# Mutations in a nanobody against a Pseudoalteromonas DUF2750 protein

The target is a DUF2750 domain-containing protein from Pseudoalteromonas.

Target sequence: MSEHLERINDFVNQLKHSQQAFVLSSESGLLIAQSEFNDERDALLIWSSSEMAQQQCKGEWQHFNVIEINFDDVVDLLPHLREDELLIGLDLSDEQIAIELEADSLLEALSND

Starting nanobody, numbered sequentially rather than by an antibody scheme: DVQLVESGGGLVQAGGSLRLSCAASGFTLSDYNVYWGRQAPGKGREWVSGIYQIGNFIAYASSVKGRFTISRDNAKNTLYLQMNNLKPEDTALYYCARANLYSSPSEDYAYWGQGTQVTVSS

Predicted complex (target, then binder):
């Protein structure tokens, strides 16, 4: 889907430019959530802005904190997601569900020029 | 037996420094996410800083960034928190914790230390 690819490309370009991404963490670890498209998979949620991430710290997620990570941290994290059979979910908001993709697919996109 | 033992707390004047230690036994620190948290009297627990399993992934709460530094000595299996430019609002019971890499809202935390008291006088 072209919108799906556009949102992935936008995330990749913003991460390459800002060298920052944001995840949610509690004392129990990094936030994972059930995939919107596959009930048997979970996704690690990641954001291109701290503002978007902070907006999700409500309800059952109110005890999570926004954690800034850099480009190298994202690259180092992705193989762990692959090993744990986790998807990665990009830029969840109240208006749009997260864009979900395989960790290896994001890693390849970050490696391309 | 998994144990986490904090030390290094005490009374210090504002602007001062302390270094906290967390000695771990029964597991290898580098195999888990490890965190410092704190709890001030009458308040909920606040996450302070963590080192994630990948080793290069370190994070801080905004209230302590630039003043606190987390580190790990794998040979001693010990986690540290260097606290500089301390403020009265940093007064709390500080504890270290071991967690899995990932969390969901219903996941229980496995292990905590008893904590070490830090008191910052104005």

All structures and binding effects here are computed, and none has been tested by experiment.

## Candidate 1: F57Y and Y109H

In the binder's CDR2, Phe57 rests against target Leu30, Ile67, Ile69 and Asp73, while Tyr109 in CDR3 meets target Glu27 and Ser28. F57Y adds a hydroxyl, and Y109H substitutes a smaller ring.

The pair is predicted to bind far worse, so the starting nanobody remains the parent sequence. No reliable binding pose emerges. The hydroxyl may sit poorly among hydrophobic side chains, but either mutation could be responsible.

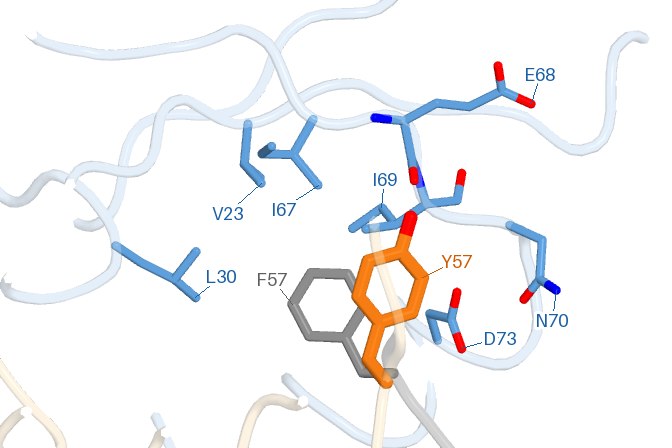
F57Y is overlaid on the parent's pose near target Leu30, Ile67, Ile69 and Asp73, with the old side chain gray, the new one orange and target residues blue. Here and below, any dashes link polar atoms that lie close in one sampled model; the text follows the consensus of the predictions, so the two can differ.

## Candidate 2: F57L and Y102S

F57L replaces the same CDR2 ring with a branched side chain. Y102S shortens Tyr102 in CDR3, which lies among target Ile32, Leu44, Leu81 and Leu86 and hydrogen-bonds to target Asp84.

Computed binding goes down sharply, and the pair is dropped. The pose is uncertain, but serine is probably too small to fill the tyrosine's hydrophobic pocket.

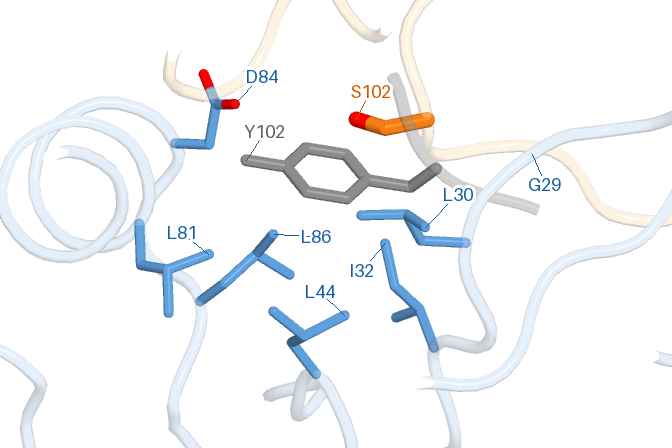
Y102S is shown with target Ile32, Leu44, Leu81, Asp84 and Leu86.

## Candidate 3: I54L, F57Y and S103T

Alongside F57Y, I54L reshapes a CDR2 residue that touches target His80. S103T adds a methyl to Ser103 in CDR3, which hydrogen-bonds to target Ser26 and contacts target Ser28, Gly29 and Phe64. Its backbone also pairs with those of target Leu30 and Ile32.

The result is a large predicted loss, and the parent sequence stands. Without a dependable pose, the cause cannot be traced to any one mutation.

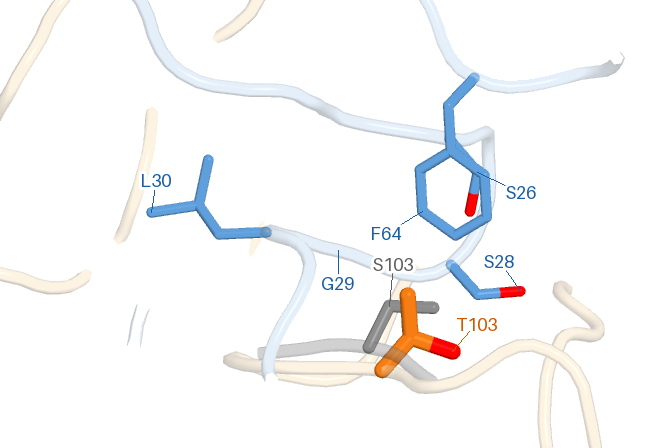
S103T appears beside target Ser26, Ser28, Gly29 and Phe64.

## Candidate 4: Y52M, F57L and S103E

Y52M removes a CDR2 ring that hydrogen-bonds to target Ser25 and leans on target Leu30. F57L trims the side chain facing target Ile67 and Ile69, and S103E puts a charge at the position beside target Phe64.

This candidate is predicted to bind more weakly and is set aside. Its placement is unresolved, though burying a carboxylate or losing the tyrosine's contacts could each carry a cost.

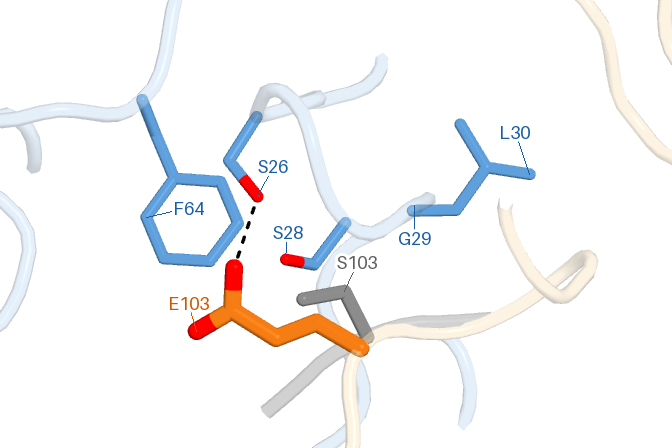
S103E is drawn with target Ser26, Ser28, Leu30 and Phe64.

## Candidate 5: F57L, Y102W and S103V

F57L now accompanies Y102W, which enlarges the ring in the pocket beside target Asp84, and S103V, which removes the hydroxyl near target Ser26.

The combination is predicted to bind better and becomes the parent sequence. Binder Trp102 keeps a hydrogen bond to target Asp84 and extends the packing to target Leu30, Leu77 and His80. Binder Val103 loses the bond to target Ser26 but preserves the backbone pairing, while binder Leu57 touches only target Ile69. Nearby, binder Leu101 and Pro105 gain contacts with target His80 and Leu31, respectively.

Fuller packing by CDR3 is a likely explanation, although no mutation can be credited alone. F57L also appears in earlier predicted losses, which shows how little a combination says about each member.

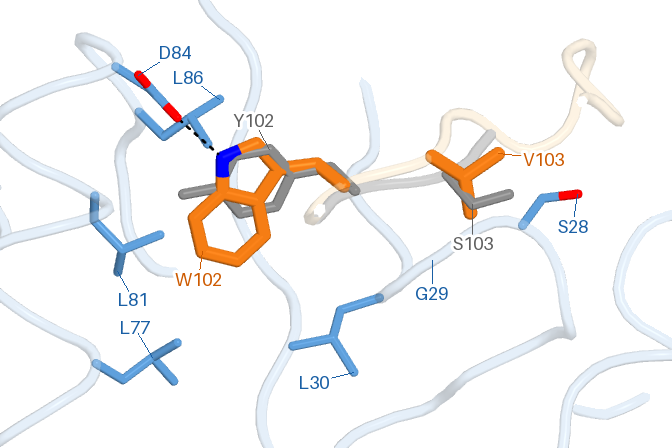
Y102W and S103V are shown among target Ser28, Leu30, Leu77, Leu81 and Asp84.

## Candidate 6: A99G

Ala99 in CDR3 sits against target Ser28, and A99G removes its methyl group.

The mutation is computed to be favorable and is carried forward. Glycine only grazes target Glu27 and Ser28, but neighboring binder Asn100 gains a backbone hydrogen bond with that serine. Binder Trp47 now reaches target Ser26, and binder Tyr52 reaches target Ile67. A smaller, more flexible residue may let the surrounding backbone settle against the target's loop.

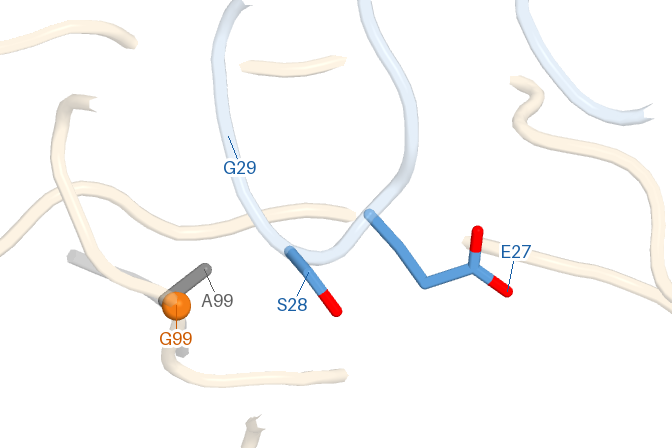
A99G is shown beside target Glu27, Ser28 and Gly29.

## Candidate 7: G99Y and D108N

G99Y puts a large ring where glycine skims target Glu27 and Ser28. D108N neutralizes Asp108 in CDR3, which hydrogen-bonds to target Ser28.

Computed binding goes down steeply, and neither mutation is kept. No trustworthy pose is available. The tyrosine may crowd the loop, and asparagine may be a weaker hydrogen-bond acceptor than the charged residue it replaces.

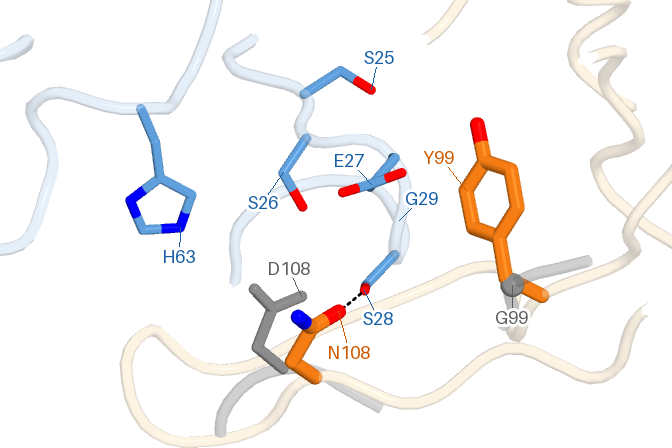
G99Y and D108N appear with target Ser25 through Gly29 and His63.

## Candidate 8: Y35H and G99S

Tyr35 in CDR1 lies against target Glu27, and Y35H gives it a smaller, polar ring. G99S adds a short side chain where glycine brushes the same target loop.

Predicted to bind more tightly, this candidate becomes the parent sequence. Binder His35 retains the contact with target Glu27 and adds a hydrogen bond to its backbone, while binder Ser99 rests on target Ser28. These additions may outweigh the loss of binder Asn100's backbone bond and of binder Trp47's contact with target Ser26. Each mutation's share is unknown.

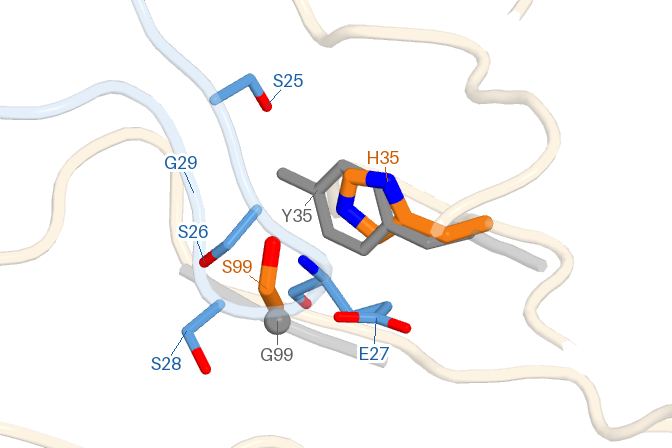
Y35H and G99S are drawn along target Ser25 through Gly29.

## Candidate 9: S99Q

S99Q lengthens the binder side chain next to target Ser28 while keeping it polar and neutral.

This alone brings a large predicted loss, so serine stays. The pose is uncertain, but limited space would explain why glycine, alanine and serine are accommodated here while candidates with glutamine or tyrosine fare poorly.

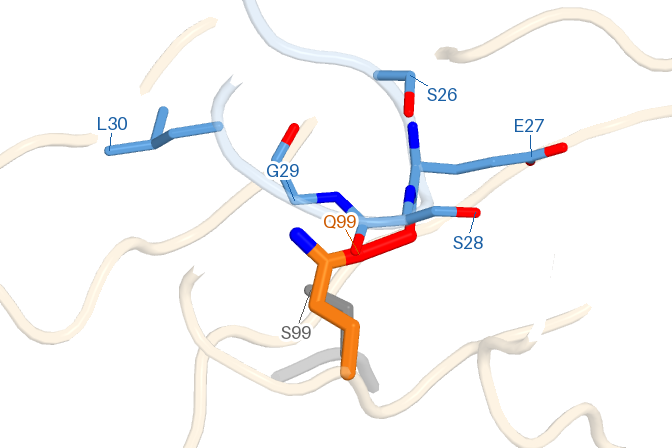
S99Q is shown with target Ser26 through Leu30.

## Candidate 10: Y52T, N100Y and L101D

Y52T shortens the binder residue spanning target Ser25, Leu30 and Ile67. In CDR3, N100Y enlarges a residue that lightly contacts target Ser28 and Gly29. L101D puts a charge in place of Leu101, which touches target His80 and pairs its backbone with target Leu30.

The set is computed to be strongly unfavorable and is discarded. With no reliable pose, lost packing, crowding and a poorly solvated charge all remain possible causes.

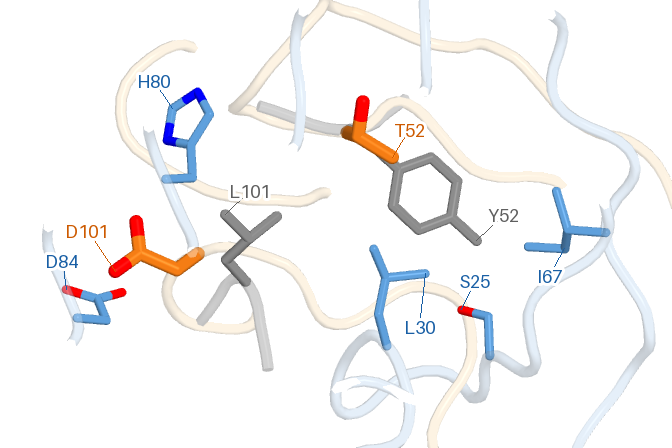
Y52T and L101D are overlaid on the parent's pose near target Ser25, Leu30, Ile67, His80 and Asp84.

## Candidate 11: S104G

Ser104 in CDR3 makes only glancing contact with target Ile32, and S104G removes its side chain.

Computed binding is essentially unchanged, and the parent sequence is retained. Glycine just brushes target Leu31, Ile32 and Phe64, and the serine side chain probably contributes little.

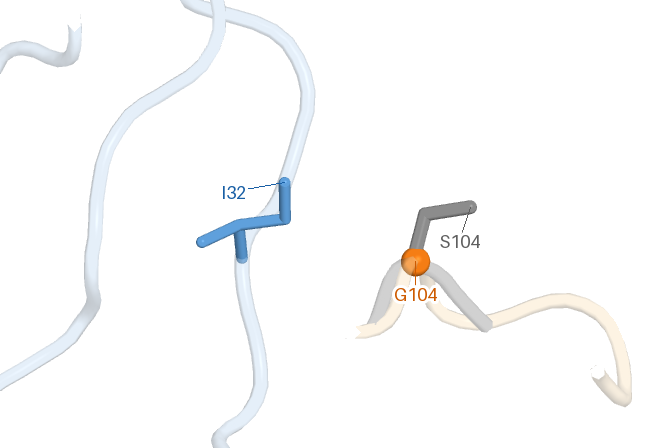
S104G appears next to target Ile32.

## Candidate 12: L57T, L101M and W102L

L57T makes the binder residue on target Ile69 more polar, and L101M unbranches the one on target His80. W102L removes the indole from the target's leucine-rich pocket.

The candidate is predicted to bind much more weakly and is not kept. Its pose is unresolved. Leucine can neither match the indole's volume nor hydrogen-bond to target Asp84 through its side chain, which plausibly matters, though the other mutations may contribute.

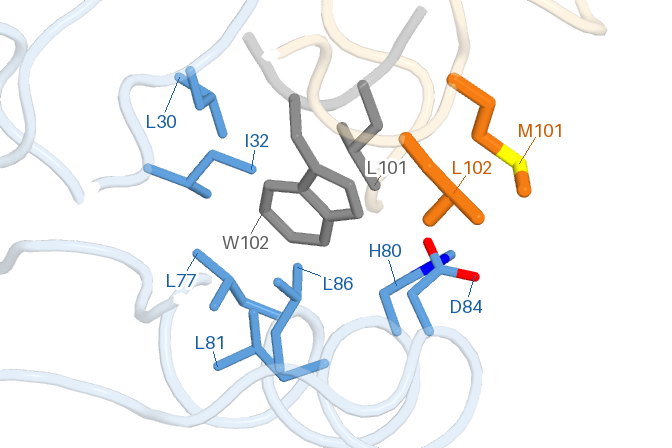
W102L and L101M are overlaid on the parent's pose among target Leu30, Leu77, His80, Leu81 and Asp84.

## Candidate 13: L101Q

Binder Leu101 meets target His80 and makes a backbone bond with target Leu30. L101Q gives it a polar amide.

This is predicted to bind worse, so leucine remains. Glutamine preserves the backbone bond but loses the contact with target His80. Binder Gln53 also loses its backbone hydrogen bond to that histidine, although binder Ile54 gains a contact there. Leucine's hydrophobic surface probably helps organize this part of the interface.

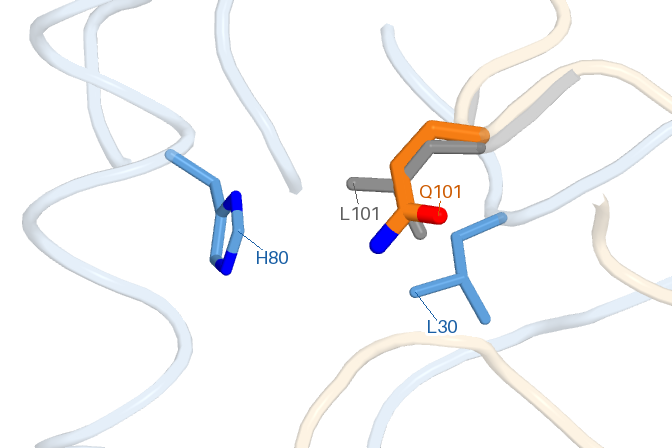
L101Q is shown with target Leu30 and His80.

## Candidate 14: W102Y and V103W

W102Y returns tyrosine to the pocket beside target Asp84. V103W enlarges the binder residue lying against target Ser28, Gly29 and Phe64.

A large predicted loss leaves the parent sequence in place. Binder Tyr102 hydrogen-bonds to target Asp84 and the backbone of His80, but no longer packs against target Leu30 or Leu77. Binder Trp103 reaches target Leu31 yet loses the backbone bond with target Ile32. Binder Pro105 loses its packing, and binder Gln53 its bond to target His80. Moving the bulk along by one position seems to underfill the pocket and disturb the backbone pairing.

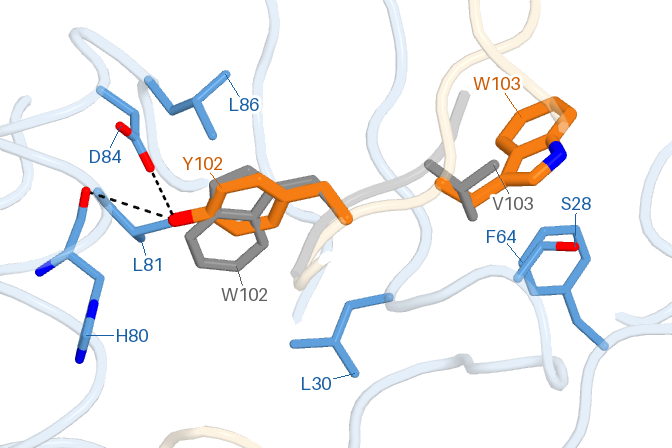
W102Y and V103W are drawn with target Leu30, Phe64, His80 and Asp84.

## Candidate 15: G55E

Gly55 in CDR2 scarcely reaches target Asp76, and G55E adds an acidic side chain.

Predicted binding stays about level, and glycine is retained. The glutamate lies near the like-charged aspartate, so the contacts alone do not explain the tolerance. Water may screen the repulsion.

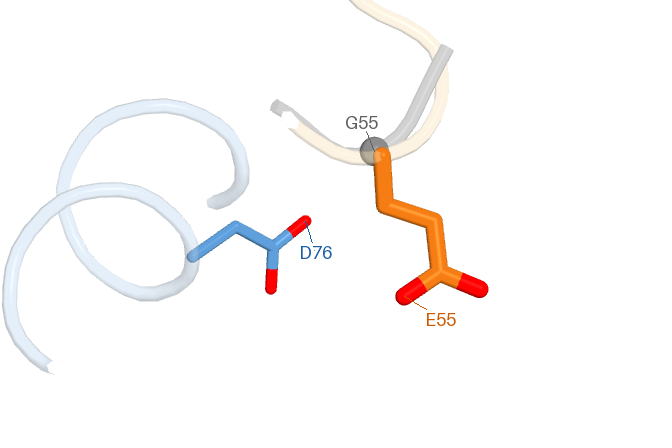
G55E appears beside target Asp76.

## Candidate 16: H35E and Y52F

H35E replaces the binder histidine bonded to the backbone of target Glu27. Y52F removes the hydroxyl from the binder tyrosine bonded to target Ser25.

The pair is predicted to bind far worse and is rejected. Both residues still touch these partners, but their hydrogen bonds disappear, and binder Phe52 lacks the contact with target Ile67. The missing bonds and repulsion between the glutamates are plausible causes that this pair cannot separate.

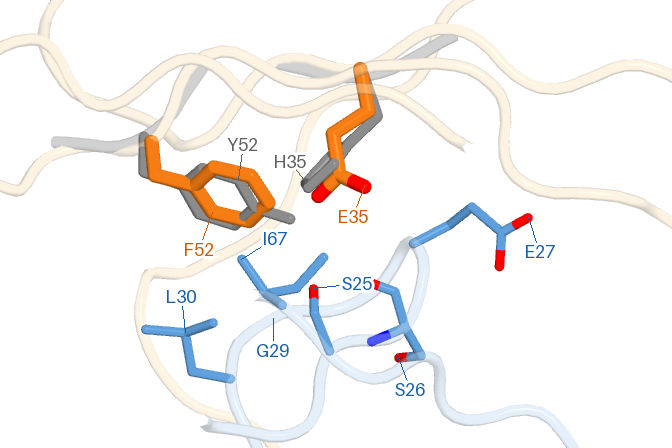
H35E and Y52F are shown with target Ser25, Glu27, Leu30 and Ile67.

## The final sequence and what the target favors

Candidate 8 is the best overall and is predicted to bind far better than the start. Relative to that sequence, it carries Y35H, F57L, A99S, Y102W and S103V.

Final sequence: DVQLVESGGGLVQAGGSLRLSCAASGFTLSDYNVHWGRQAPGKGREWVSGIYQIGNLIAYASSVKGRFTISRDNAKNTLYLQMNNLKPEDTALYYCARSNLWVSPSEDYAYWGQGTQVTVSS

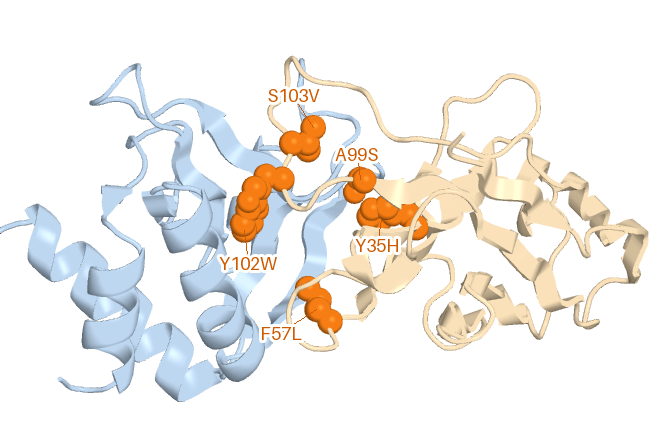
The final complex shows the target in pale blue and the binder in pale orange, with side chains that differ from the start as orange spheres.

The predictions favor a CDR3 whose backbone pairs with target Leu30 and Ile32. The preferred combination places hydrophobic Leu101 against target His80, compact Val103 beside target Phe64, and large, aromatic Trp102 in the leucine-rich pocket, where it also hydrogen-bonds to target Asp84.

Along target Ser25 through Ser28, they favor a small residue at binder position 99 and hydrogen-bonding rings such as binder His35 and Tyr52. Binder Trp47, Leu57 and Ala59 cover the hydrophobic patch at target Ile67 and Ile69, though their individual importance is untested. Binder positions 55 and 104 tolerate the mutations tried.

The clearest things to avoid are a long side chain at binder position 99 and a polar replacement at 101. Combined mutations also argue, less directly, against a small residue at 102, bulk or charge at 103, and an acid at 35 paired with loss of the hydroxyl at 52.